# Side-chain swaps in a minibinder for a TetR-type protein

The target was an HTH tetR-type domain-containing protein.

Target sequence: MSSTRIRALEAAIDLIGTEGIRALTHGRVDAAADLPPGSTSNHFRTRAALLSGVIDWIAESERGEGGFPSLPSTEAALTEMLIHVMELESGPRAARTRARYALFLEAVDDEAVTPLRRQRRVFEEWVRSLLGTIAGPDAADRAPMLMAACDGLLLHRITVDPDAPVEASITLAVAVAVHGPAT

Starting minibinder: SEEDEIDALTDKLIAENAELVARYATREQVRDVVANTKGMGLSDEEIKEVVDFPLNFMEDLYGDLYD

All structures and effects described here were computed rather than measured, so real binding may differ.

1. The V33I variant was predicted to bind the target more avidly than the starting design. In the binder's second helix, V33 had only grazed the target's W126 and S129, whereas isoleucine, larger by one carbon, settled against the W126 ring. The binder also shifted, bringing its L42 against target E125 and moving its R23 away from the like-charged target R63. Fuller packing on the tryptophan probably helped, though the shift may have contributed too. This variant became the current lead.

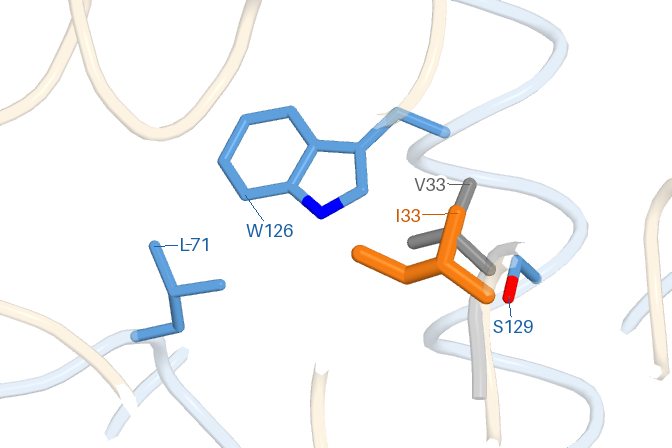
V33I, with the old side chain in gray, the new one in orange, and target residues L71, W126 and S129 in blue. These views use one predicted model apiece and draw its polar contacts as dashes; only those that persist from model to model count as bonds in the text.

2. The V50E swap was expected to leave the binder far less able to bind than the current lead. V50, in the binder's third helix, had rested against target E125 and W126, and with glutamate there, no reliable bound arrangement emerged. The likely trouble was a negative charge placed in a nonpolar contact, right beside the target's own glutamate. Valine stayed.

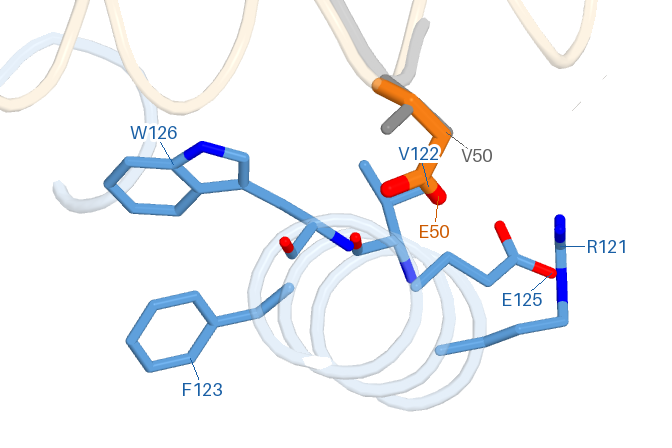
V50E laid onto the earlier design's pose, near target residues V122, E125 and W126.

3. The takeaway for Q29N was that predicted binding improved. Q29, in the binder's second helix, had formed a hydrogen bond to the backbone of L71 in a target loop. Asparagine, which carries the same amide on a shorter stem, lay against L71 instead. The shorter side chain may have fitted beside the loop more easily, although the contacts did not show why that outweighed a hydrogen bond. Q29N joined V33I in the current lead.

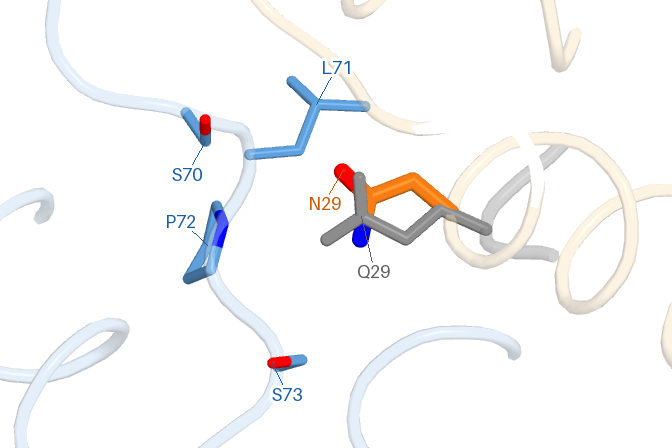
Q29N beside target residues S70, L71, P72 and S73.

4. With R23Y in place, recognition of the target was predicted to deteriorate sharply. R23, in the binder's first helix, had made only glancing contact with target F68 and P69, yet the tyrosine variant could not be placed on the target with any confidence. Such light contacts did not explain so large a loss. The swap was dropped.

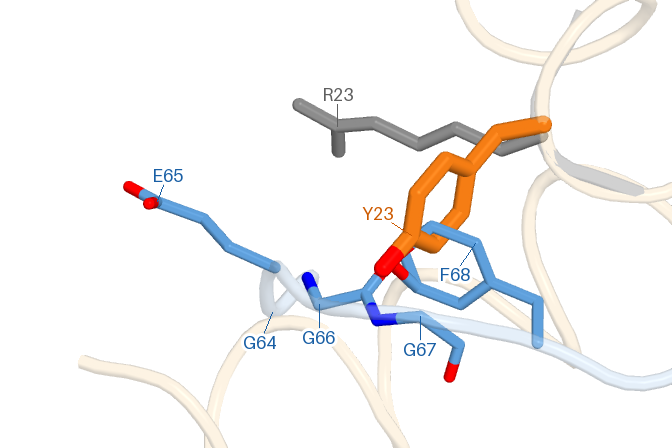
R23Y overlaid on the earlier design's pose, with target residues G64 through F68.

5. The F53G variant was expected to bind far less avidly than the current lead. From the binder's third helix, F53 had nestled among Q119, V122, F123 and W126 along a target helix. With glycine, the complex had no dependable predicted structure. Removing the ring presumably emptied a central hydrophobic patch, and glycine's flexibility may also have loosened the binder's helix. F53 was retained.

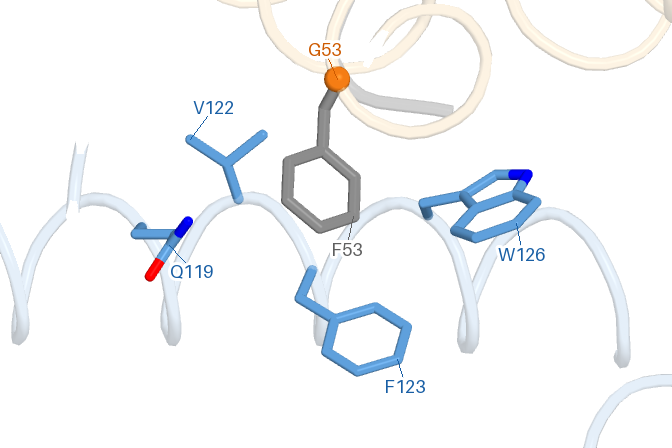
F53G laid onto the earlier design's pose, facing target residues Q119, V122, F123 and W126.

6. The Y66F swap left the binder, as modelled, about as able to bind as before. In the current lead, Y66 sat at the end of the third helix and merely brushed target G67. Phenylalanine, the same ring without the hydroxyl, leaned on target F68. That aromatic contact brought no clear benefit, perhaps because residues so near a chain end tend to be mobile. Tyrosine stayed.

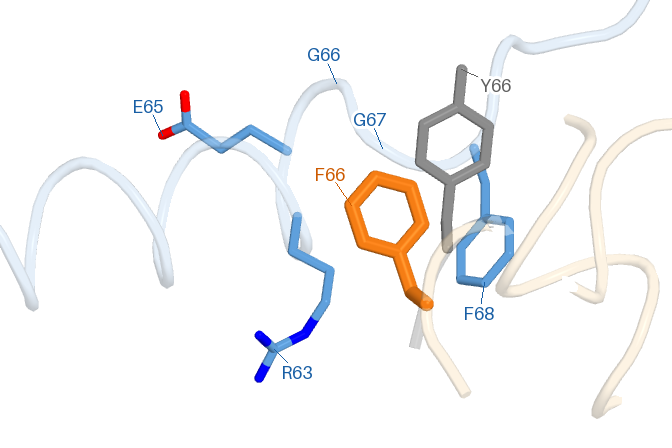
Y66F with target residues R63, G67 and F68.

7. For Y62I, the upshot was that predicted binding deteriorated. Y62, in the binder's third helix, had lain against both P69 in the target's loop and H84 in a target helix. Isoleucine gave up both and only skimmed target F68, while the binder's F57 lost its contact with target W126. A short, branched side chain apparently could not span the gap that the ring had filled. The swap was not kept.

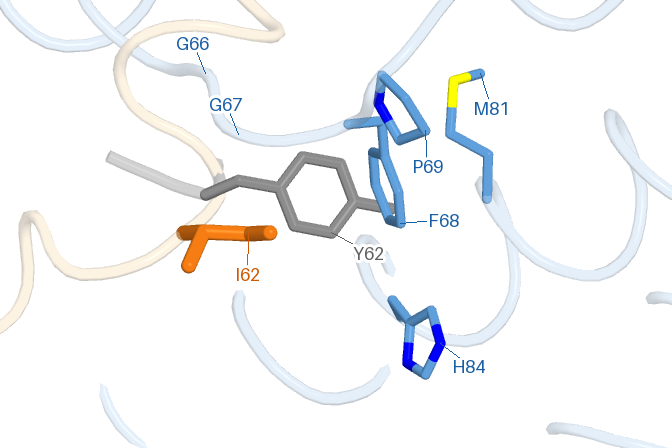
Y62I among target residues F68, P69, M81 and H84.

8. Once P54A was made, computed recognition of the target improved greatly. P54, in the middle of the binder's third helix, had touched target L71 and W126, and alanine kept only the W126 contact. The binder shifted, however: its E49 regained a salt bridge to target R118 and its Y66 returned to target F68, both contacts seen in the starting design. Its D60 also moved back near the like-charged target E89. Proline lacks the backbone NH needed for helical hydrogen bonding, so alanine may have allowed a more regular helix that seated better overall. P54A was carried forward with V33I and Q29N.

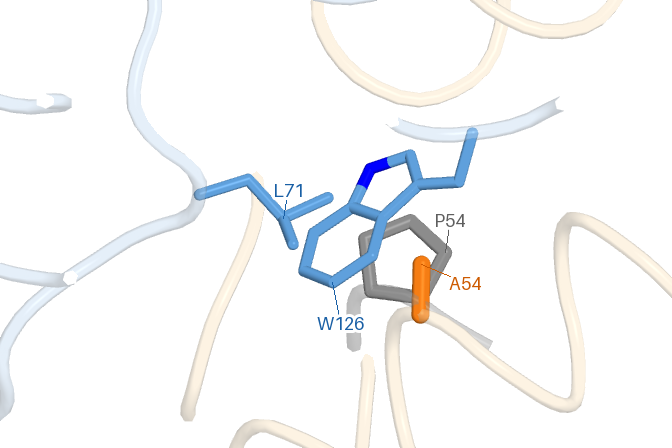
P54A next to target residues L71 and W126.

9. The Y24H variant was predicted to bind less avidly than the current lead. Y24, in the binder's first helix, had made a backbone-to-backbone hydrogen bond with target L71, and histidine preserved it. The contacts therefore left the loss unexplained. One possibility was that the larger tyrosine ring helped hold this part of the binder in shape. Y24 remained.

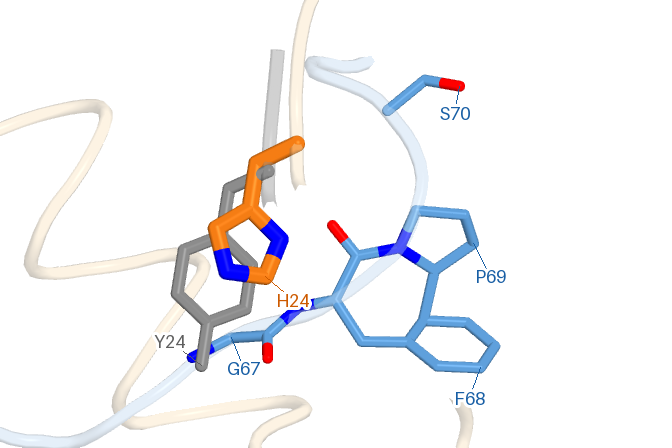
Y24H alongside target residues G67, F68, P69 and S70.

10. The L65R swap was expected to leave the binder about equally able to bind. L65, late in the binder's third helix, had no consistent contact with the target, and the longer arginine just reached target G67 and P69. The position seemed peripheral enough to accept a charge without gaining anything from it. The current lead was unchanged.

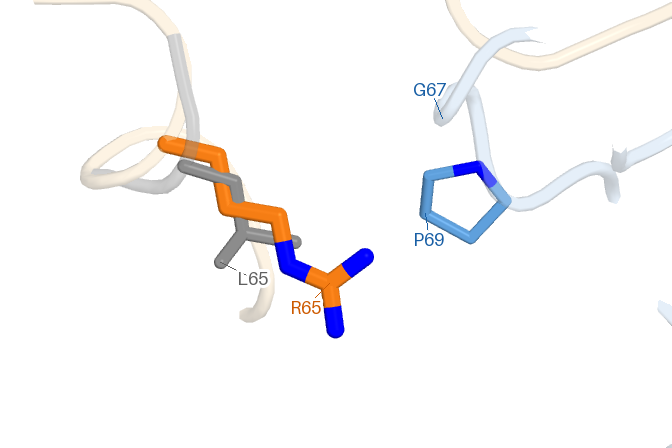
L65R near target residues G67 and P69.

11. The takeaway for R23F was that predicted binding held roughly steady. Where arginine in the binder's first helix had grazed target F68 and P69, phenylalanine rested against F68. Tyrosine had fared far worse here, so an aromatic ring alone could not account for that earlier loss. The hydroxyl might have mattered, but tyrosine was tried before P54A and phenylalanine after it, which prevented a clean comparison. Arginine stayed.

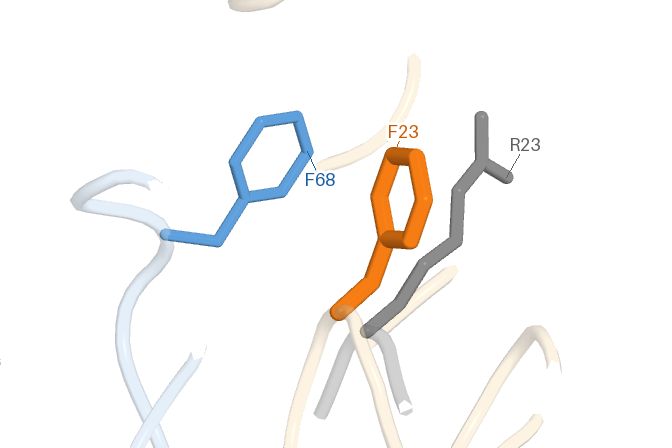
R23F with target residue F68.

12. With E49Y, recognition of the target was predicted to continue essentially unaltered. E49, in the binder's third helix, had formed a salt bridge with target R118 and pressed against target V122. Tyrosine lost the charge pairing but lay against both residues. Aromatic rings often sit well on arginine, so the new packing may have made up for the salt bridge. The swap was not adopted.

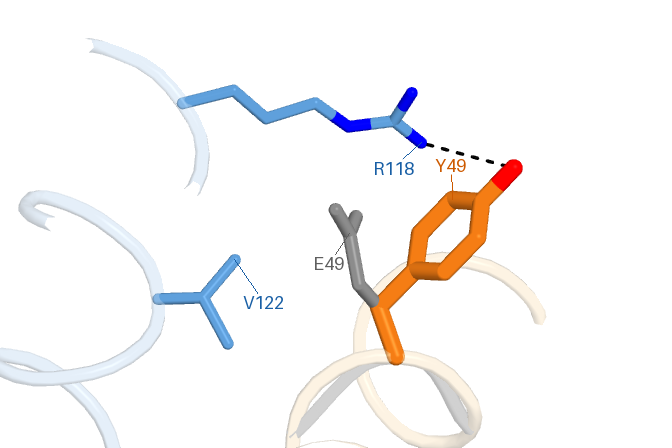
E49Y with target residues R118 and V122, the old binder laid onto the new pose.

13. The M58G variant was expected to bind much less avidly than the current lead. M58 had stretched from the binder's third helix across target loop residues P69, S70 and L71. Glycine made only faint contact with target E65, G66 and G67, and the binder moved. Its Y24 met target G67, its E59 formed a backbone hydrogen bond with target G66, and its D60 came near the like-charged target E65. The methionine had probably anchored the binder on this loop, and glycine may have weakened the helix as well. M58 was kept.

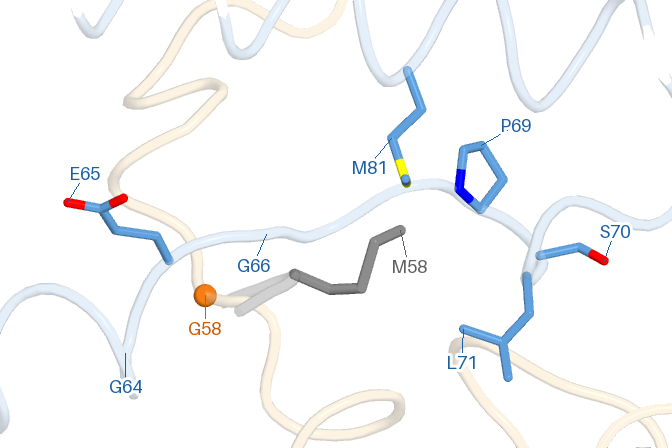
M58G with target residues E65, G66, P69, S70 and L71.

14. The E46P swap left the binder, by prediction, about as able to bind as the current lead. E46, near the start of the binder's third helix, had only a marginal contact with target R118, and proline made no lasting contact at all. Proline is usually better tolerated in a helix's first turn than in its middle, which may explain the contrast with position 54. Glutamate remained.

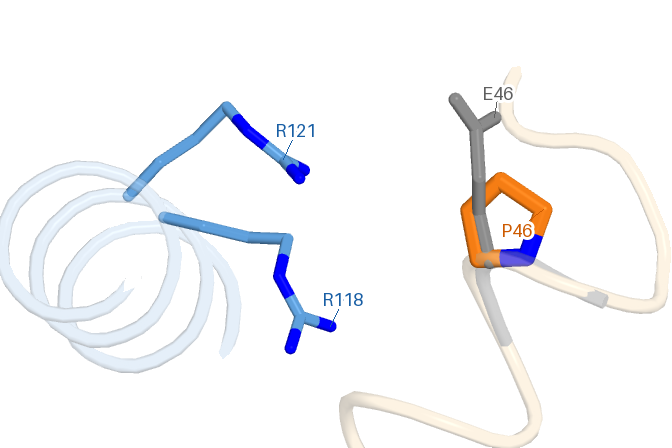
E46P near target residues R118 and R121.

15. For M40L, the result was that modelled binding deteriorated. M40, in the binder's second helix, had lain along target R128 and S129, whereas leucine only brushed target E125 and R128. Both side chains are hydrophobic, so the difference probably came from shape, with slender, flexible methionine reaching a surface that branched leucine could not. The swap was discarded.

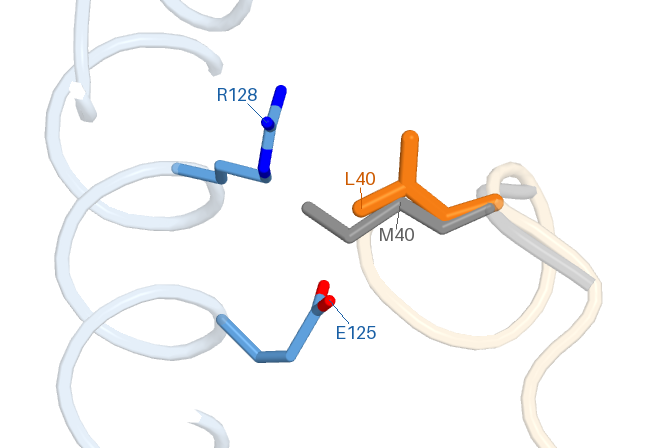
M40L with target residues E125 and R128, the old binder overlaid on the new pose.

The best design overall combined V33I, Q29N and P54A. It was predicted to bind far better than the starting design, and its interface was modelled with confidence.

Final minibinder: SEEDEIDALTDKLIAENAELVARYATRENVRDIVANTKGMGLSDEEIKEVVDFALNFMEDLYGDLYD

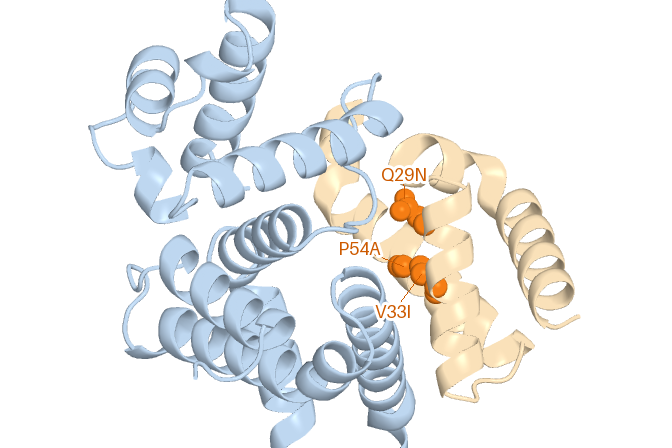
The whole final complex, with the target in pale blue, the binder in pale orange, and the side chains changed by V33I, Q29N and P54A as orange spheres.

The predictions favored a binder with a hydrophobic center built around the target's W126. On the binder, that meant isoleucine at 33, a small nonpolar side chain at 50, an aromatic ring at 53, and helix-friendly alanine rather than proline at 54. Binder residues F57 and L61 extended this surface toward target M81, H84 and V85. Around it, binder N36 hydrogen-bonded to target S129 and T133, and binder D60 paired with target R93 and R96, though positions 36, 57, 60 and 61 were never varied.

Along the target's loop from F68 to L71, the predictions favored tyrosine at binder position 24, a short amide at 29, methionine at 58 and a long-reaching ring at 62. Methionine was also preferred at 40, facing target R128 and S129. Binder positions 46, 49, 65 and 66 tolerated the swaps tried without clear gain, and position 23 gave mixed results. The changes to avoid were a negative charge at 50, glycine at 53 or 58, histidine at 24, shorter branched side chains at 40 or 62, and tyrosine at 23, at least while proline occupied 54.